Engineer: A phenylalanine sits on a helix of our target, a DUF416 domain-containing protein from Oceanospirillaceae, with two aspartates close by. The binder facing it is a nanobody.

The target sequence is: MTTPARRSATAFLIARVNQPHIDLAADSGYSDMSHLNKLLQKTSAYLRGELKSEANLLRFHEAFCEWREQLPDADNLNEVIIQLISSAAYSAVESLFDPECDDTDLLINAVNEIYADMKDAGSDTADFEEYFTSLLDACAEVVNENAARPLPAAYFDLLKQADASLFGLSQ

The starting design is: QVQLVESGGGLVQAGGSLRLSCAASGSIFSLFAIGWYRQAPGKQRELVAAIASDGSTDYADSVKGRFTLSRDNAKNTVYLQMNSLKPEDTAVYYCNVVGWGGYWGQGTQVTVSS

Predicted complex (target, then binder):
Amino acid sequence: MTTPARRSATAFLIARVNQPHIDLAADSGYSDMSHLNKLLQKTSAYLRGELKSEANLLRFHEAFCEWREQLPDADNLNEVIIQLISSAAYSAVESLFDPECDDTDLLINAVNEIYADMKDAGSDTADFEEYFTSLLDACAEVVNENAARPLPAAYFDLLKQADASLFGLSQ
Amino acid sequence: QVQLVESGGGLVQAGGSLRLSCAASGSIFSLFAIGWYRQAPGKQRELVAAIASDGSTDYADSVKGRFTLSRDNAKNTVYLQMNSLKPEDTAVYYCNVVGWGGYWGQGTQVTVSS
Repeated sequence: MTTPARRSATAFLIARVNQPHIDLAADSGYSDMSHLNKLLQKTSAYLRGELKSEANLLRFHEAFCEWREQLPDADNLNEVIIQLISSAAYSAVESLFDPECDDTDLLINAVNEIYADMKDAGSDTADFEEYFTSLLDACAEVVNENAARPLPAAYFDLLKQADASLFGLSQ
Repeated sequence: QVQLVESGGGLVQAGGSLRLSCAASGSIFSLFAIGWYRQAPGKQRELVAAIASDGSTDYADSVKGRFTLSRDNAKNTVYLQMNSLKPEDTAVYYCNVVGWGGYWGQGTQVTVSS
């Protein structure tokens, strides 16, 4: 079992590195992405220690949850990825405040199921899978078992240096 | 940013040929399965040909034997060679990563006159 900070770090990594898919969904008109983007921004600031207010983060989380309830069903792969990002963004906040929230394995499994769908469509996912594993391993190294908020600078460096989404879109 | 740009469309007489290109920016284009889709006025968009990352191809029955799909991974480009064109091939042609059906480029118009 992992700590709240480690569970949040893993969930936030899964949400944040997939930013290009949010941008693509916004361009396609799938949904208004502003609530998702704002929550990711505030969660990053909170994990960094720059946003001090728990109540402030939770206000954005509540608005995000209302938006998420209205999110259309996924009709294509990018929209499935948006559903993943939304679940990861939700779990990144919930992991900090609900000791029973441990979605790490569910999120990892969801990423791997998307790779299986991509393989079924004829894409080669081996490099994406290796990249994902390397990001998870790096996350575990920099956010150790005793980690608490604020997360270490090395974690945010890892996110900044990630130059592609988990599914092959670059920044 | 990944962007797929279609080109090569035009007006052609029935029985003629065209070659469409689907060009991408992005270093990992070769890993994706790429599909060509077409949409005629008043009809749904349909997949006409797909090429997997390993180069294997699949074609809709309506175009088999007439269309040939190939890829040049060094140029990040997929080509659709269309031979023996028919008026019913008239459509806007789009390329996309297979499965990414929520985002479409401008496409390239193909018009086959009788």

Analyst: That is the target's Phe128, beside Asp124 and Asp127, numbering each chain sequentially with no antibody scheme. The binder's CDR1 meets it with Ile28, Leu31 and Phe32. CDR2 lies against the target's loop at Gly122, while Trp100 in CDR3 rests among the target's His21, Leu24, Leu77 and Leu169. All these structures, and every effect on binding we discuss, are computed predictions, not laboratory measurements.

Engineer: Is binding diminished in the mutant with S53R and Y103N?

Analyst: Yes, it is predicted to be diminished. The binder's Ser53 hydrogen-bonds to the backbone of target Gly122, and its Tyr103 lies against target Leu24. The mutant cannot be placed reliably, so there are no new contacts to show which edit is responsible.

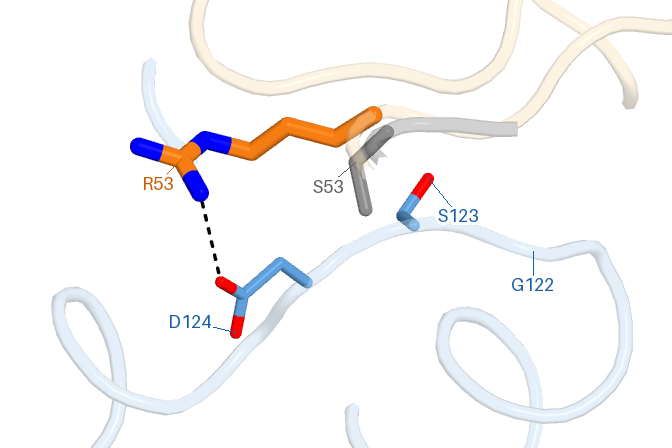
S53R is shown near target Gly122, Ser123 and Asp124, with the old side chain gray, the new one orange and the target's residues blue. The close-ups each come from a single predicted structure, whose polar contacts are dashed; the text follows the consensus of the predictions, so the two can differ.

Engineer: How does G99N alter the interaction?

Analyst: The modelled interaction is enhanced, making this the best design so far. In CDR3, glycine and asparagine make the same backbone hydrogen bond with target Leu77, so the contacts don't explain the gain. Replacing a flexible glycine may steady the loop.

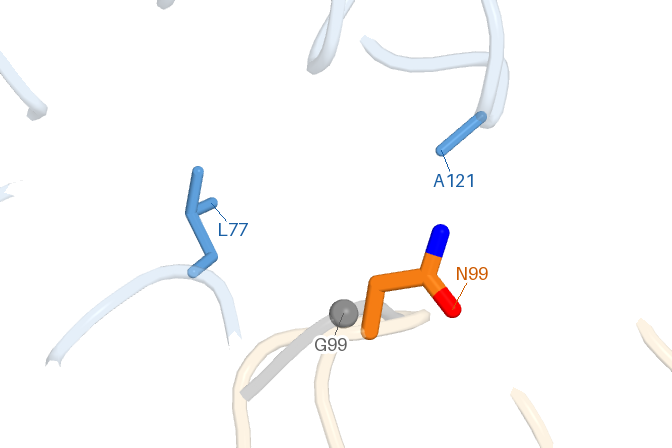
G99N is shown with target Leu77 and Ala121.

Engineer: Does adding L31F and G101D cost us anything?

Analyst: Yes, some predicted binding is lost. Phe31 keeps the backbone bond to target Asp124 and still touches Phe128, but its other packing shifts from Asp124 to Asp127, and the binder's Ile28 loses Phe128. In CDR3, Asp101 grazes target Asn76, as glycine does, and also Asp75, where like charges might repel. Either edit could be responsible.

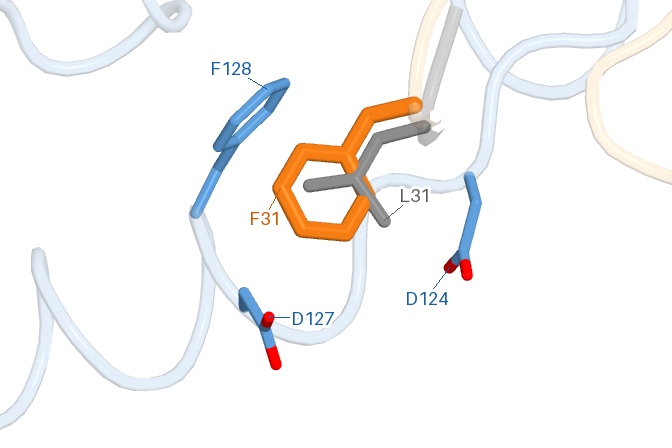
L31F is shown with target Asp124, Asp127 and Phe128.

Engineer: Would L31Q with N99F make a stronger or a weaker candidate?

Analyst: Weaker, the prediction suggests. Gln31 trades leucine's packing against target Asp124 for a hydrogen bond to Asp127. Phe99 retains the backbone bond to target Leu77, but its neighbour Val98 loses contact with target Ala121. The bulky ring may disturb CDR3, though neither edit is isolated.

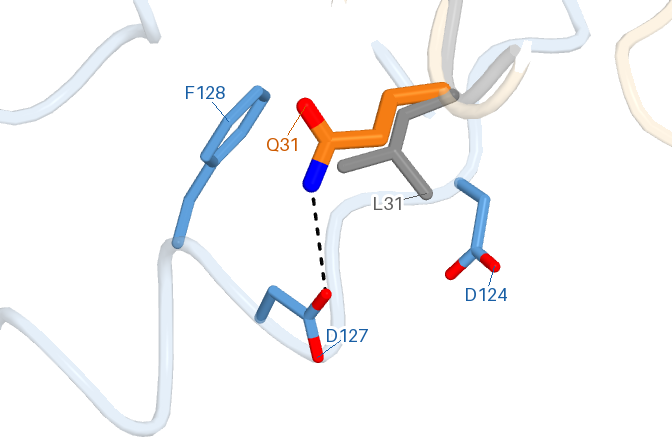
L31Q is shown beside target Asp124, Asp127 and Phe128.

Engineer: Would I28F hurt how the binder sticks?

Analyst: No, it is predicted to help, and it joins G99N in the best design so far. The binder's Ile28 touches target Phe128 and Gly168; Phe28 keeps both and reaches Ala164 too. A broad aromatic ring probably covers this nonpolar patch better.

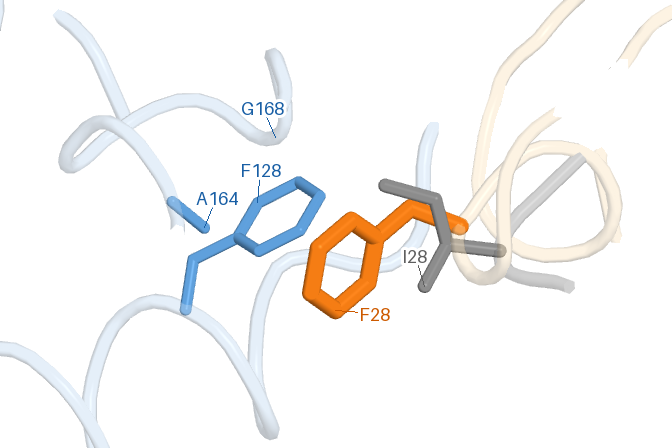
I28F is shown with target Phe128, Ala164 and Gly168.

Engineer: Is binding diminished with S53Q and G102A?

Analyst: Yes, predicted binding is greatly diminished. Beforehand, the binder's Ser53 bonds to target Gly122, and its Gly102 skims target Ser28 and Asn76. Afterwards, no dependable binding arrangement emerges. Arginine at 53 also accompanies a loss of the pose, so long side chains may not fit there, but both mutants carry another edit.

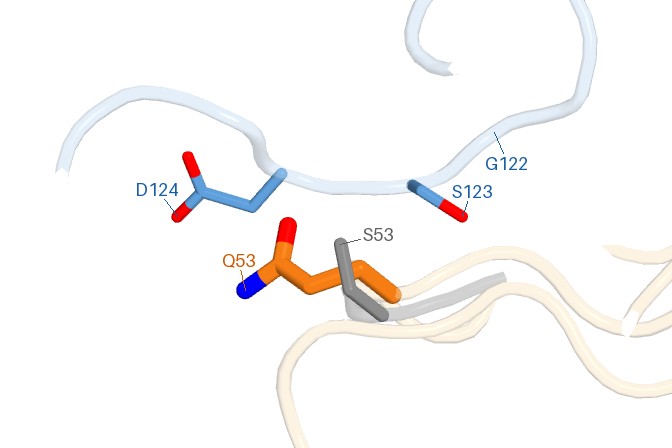
S53Q is shown near target Gly122, Ser123 and Asp124.

Engineer: What do L31K and S53A do to the interaction?

Analyst: They enhance it in the prediction, and both are carried forward. Lys31 gives up leucine's contact with target Phe128 and forms salt bridges with Asp124 and Asp127, a natural match for that acidic pair. Ala53 loses serine's side-chain hydrogen bond but keeps the backbone one to target Gly122, and nestles against Ser123 and Asp124. The credit can't be divided.

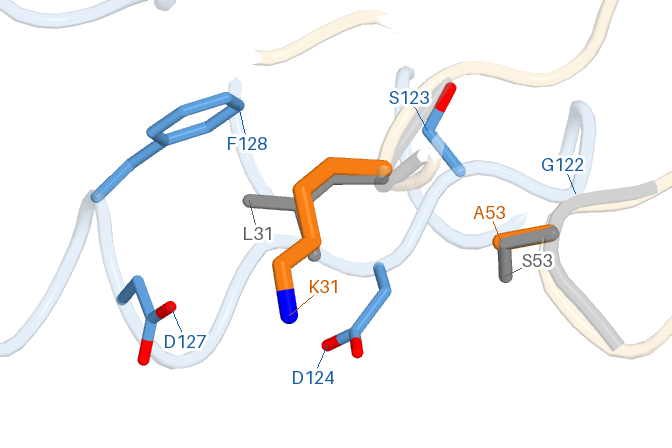
L31K and S53A are shown with target Gly122, Ser123, Asp124, Asp127 and Phe128.

Engineer: Does K31V cost us any binding?

Analyst: Yes, computed binding drops, so lysine stays. Valine keeps the backbone bond to target Asp124 and touches Phe128, but the salt bridges go. Elsewhere, binder Phe28 loses target Ala164, and binder Gln1 loses its bond to target Ser170. This lone edit suggests that the aspartates prefer a polar partner to a nonpolar one.

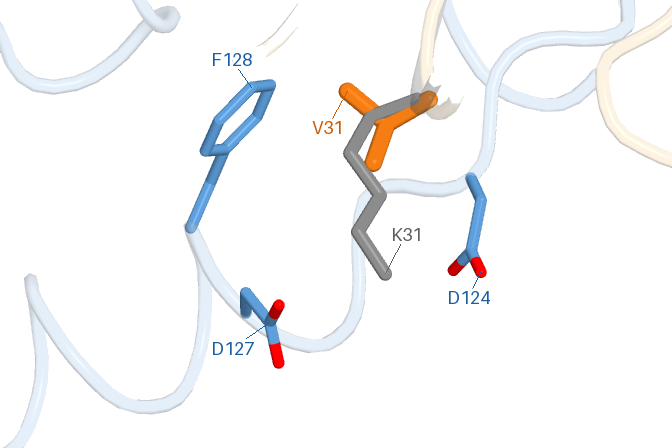
K31V is shown with target Asp124, Asp127 and Phe128.

Engineer: Is the mutant with A52S and A53P a stronger or a weaker candidate?

Analyst: Weaker, as modelled. Both CDR2 alanines sit snugly on the target's Gly122 loop, whereas their replacements only brush it. The backbone bond from position 53 disappears, plausibly because proline has no amide hydrogen to donate, although the serine may contribute to the loss. The binder's Lys31 also loses its salt bridge to target Asp124.

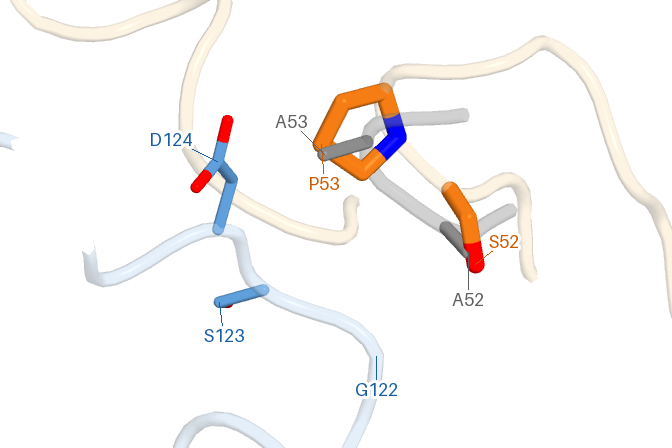
A52S and A53P are shown with target Gly122, Ser123 and Asp124.

Engineer: Would F28Y with Y103G hurt?

Analyst: No, the pair is expected to help, and it enters the best design so far. Tyr28 still meets target Phe128 and Gly168, though not Ala164. Gly103 gives up most of tyrosine's contact with target Leu24, and the bond from binder Gln1 to target Ser170 goes. These losses leave the improvement unexplained.

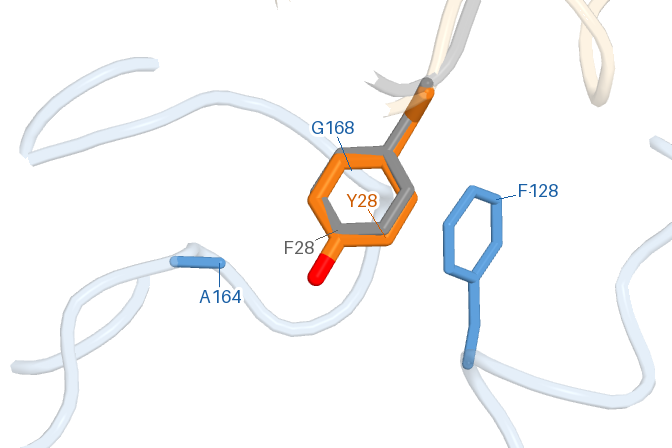
F28Y is shown with target Phe128, Ala164 and Gly168.

Engineer: Is binding diminished by A52L and N99F?

Analyst: Yes, sharply, according to the prediction. Leu52 touches target Gly122 as alanine does, and Phe99 keeps the bond to target Leu77 while adding contact with Ala121. The contacts don't account for the fall. Crowding is possible, since both positions lie close to the target's backbone.

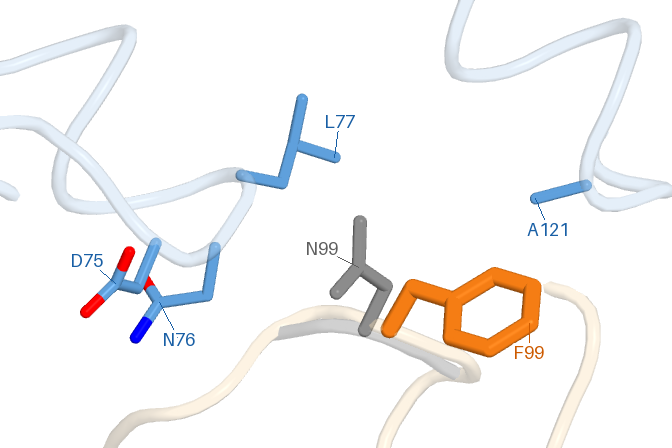
N99F is shown with target Asp75, Asn76, Leu77 and Ala121.

Engineer: How do Y28E and G101H alter the interaction?

Analyst: The computed interaction is much diminished. The binder's Tyr28 covers target Phe128 and Gly168, whereas Glu28 finds no lasting contact. His101 rests against target Asn76, which glycine only grazes. A carboxylate is probably a poor substitute for a ring on a nonpolar patch, but the histidine may share the blame.

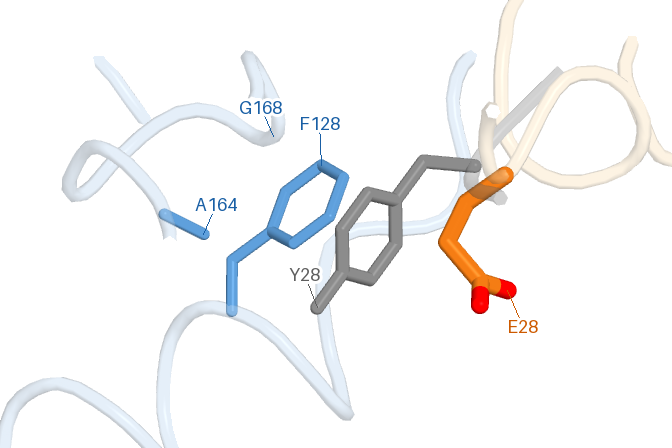
Y28E is shown near target Phe128, Ala164 and Gly168.

Engineer: Does S27Y cost us anything?

Analyst: No, it gains predicted binding and is kept. Ser27 in CDR1 has no stable partner, while Tyr27 leans on target Leu169. New backbone bonds join binder Gly26 to target Ser170 and binder Tyr28 to target Gly168, and binder Val2 meets target Leu24. The ring may draw CDR1 against the target's C-terminal stretch, outweighing the packing that Tyr28 loses with target Phe128 and Lys31 with target Asp124.

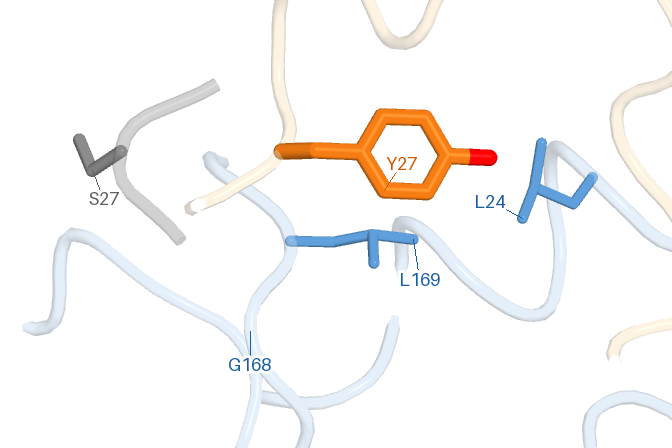
S27Y is shown with target Leu24, Gly168 and Leu169, the old binder laid onto the new pose.

Engineer: Would K31Q with F32L be stronger or weaker?

Analyst: Stronger, by prediction, and both edits are retained. Gln31 replaces lysine's salt bridge to target Asp127 with a hydrogen bond, so a charge seems dispensable. The binder's Phe32 touches target Met118, Phe128 and Gly168, while Leu32 touches only Phe128. Binder Val2 loses target Leu24, but Tyr28 regains target Phe128, perhaps because leucine leaves it room. Neither edit is isolated.

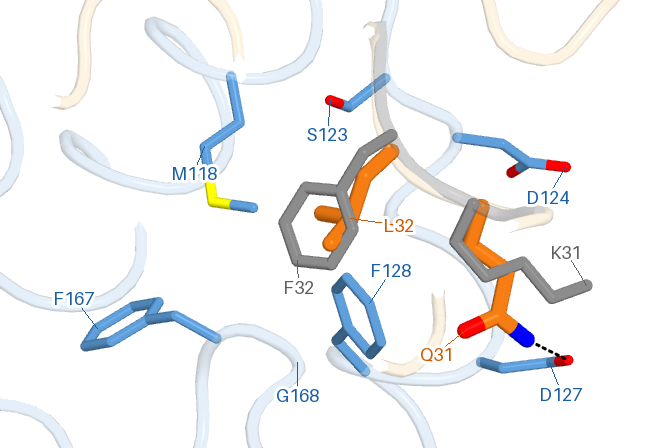
K31Q and F32L are shown with target Met118, Asp124, Asp127, Phe128 and Gly168.

Engineer: Would N99T hurt how it sticks?

Analyst: No, no real effect is predicted, and asparagine stays. Threonine makes the same backbone bond with target Leu77, which suggests that either small polar side chain serves.

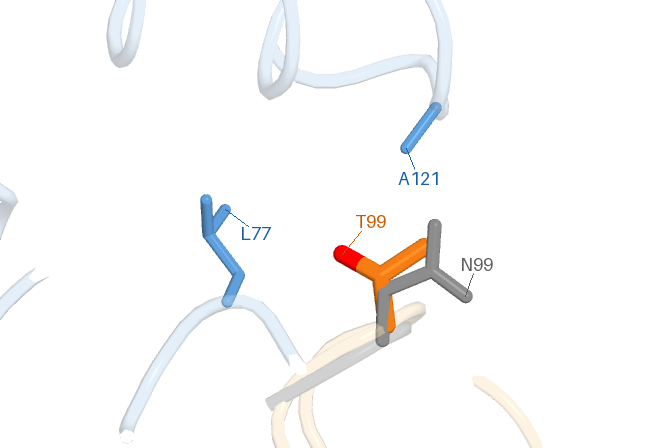
N99T is shown with target Leu77 and Ala121.

Engineer: Is binding diminished with L32G and G103N?

Analyst: Yes, modelled binding falls steeply. The binder's Leu32 presses on target Phe128, while Gly32 merely skims Ser123. Binder Tyr28 also loses packing with target Leu169 and Ser170, and Ala53 with target Asp124. Asn103 meets target Leu24 more fully than glycine does. Removing the side chain at 32 may loosen CDR1, though the two effects can't be separated.

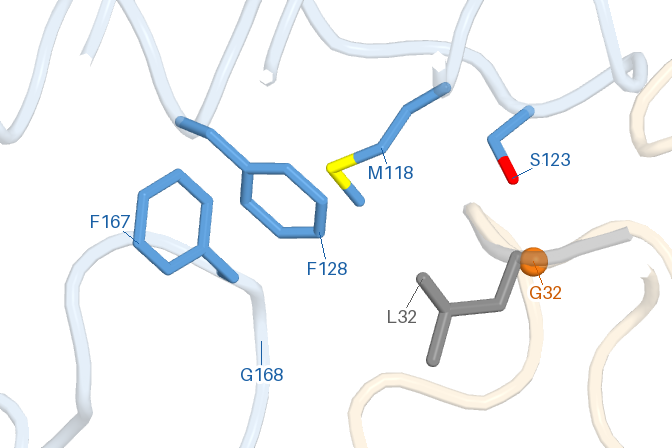
L32G is shown with target Met118, Ser123, Phe128, Phe167 and Gly168.

Engineer: Which design is best overall?

Analyst: The one carrying S27Y, I28Y, L31Q, F32L, S53A, G99N and Y103G relative to the start. It is predicted to bind far better than the starting design, with a confidently modelled interface.

Its sequence is: QVQLVESGGGLVQAGGSLRLSCAASGYYFSQLAIGWYRQAPGKQRELVAAIAADGSTDYADSVKGRFTLSRDNAKNTVYLQMNSLKPEDTAVYYCNVVNWGGGWGQGTQVTVSS

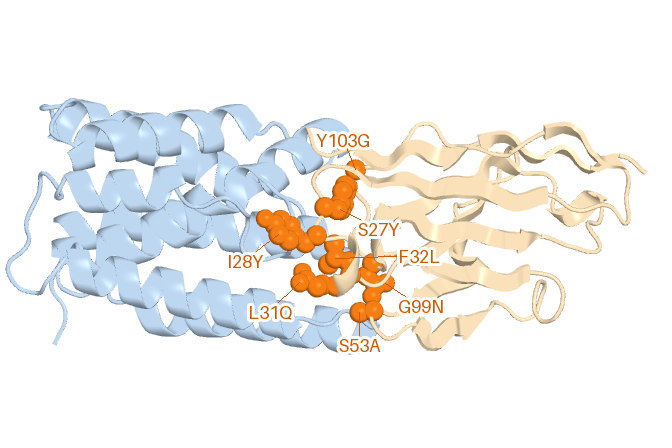
The final complex is shown with the target pale blue, the binder pale orange and the side chains that differ from the start as orange spheres.

Engineer: So what does this target want from a binder?

Analyst: In CDR1, the predictions favor aromatic rings at 27 and 28, spanning the target from Leu169 to Phe128, and a hydrophobic side chain such as leucine at 32. At 31 they favor lysine or glutamine, which can pair with target Asp127. In CDR2 they favor alanines at 52 and 53, close against the target's Gly122 loop. In CDR3, asparagine or threonine suits 99, whose backbone bonds to target Leu77. The binder's Trp100 sits in a largely hydrophobic patch, though no mutant tests it, and a ring at 103 appears unnecessary.

The predictions disfavor valine in place of lysine at 31. Less certainly, because these edits come in pairs, they argue against an acid at 28, glycine at 32, bulk at 52 or 99, and proline or long side chains at 53.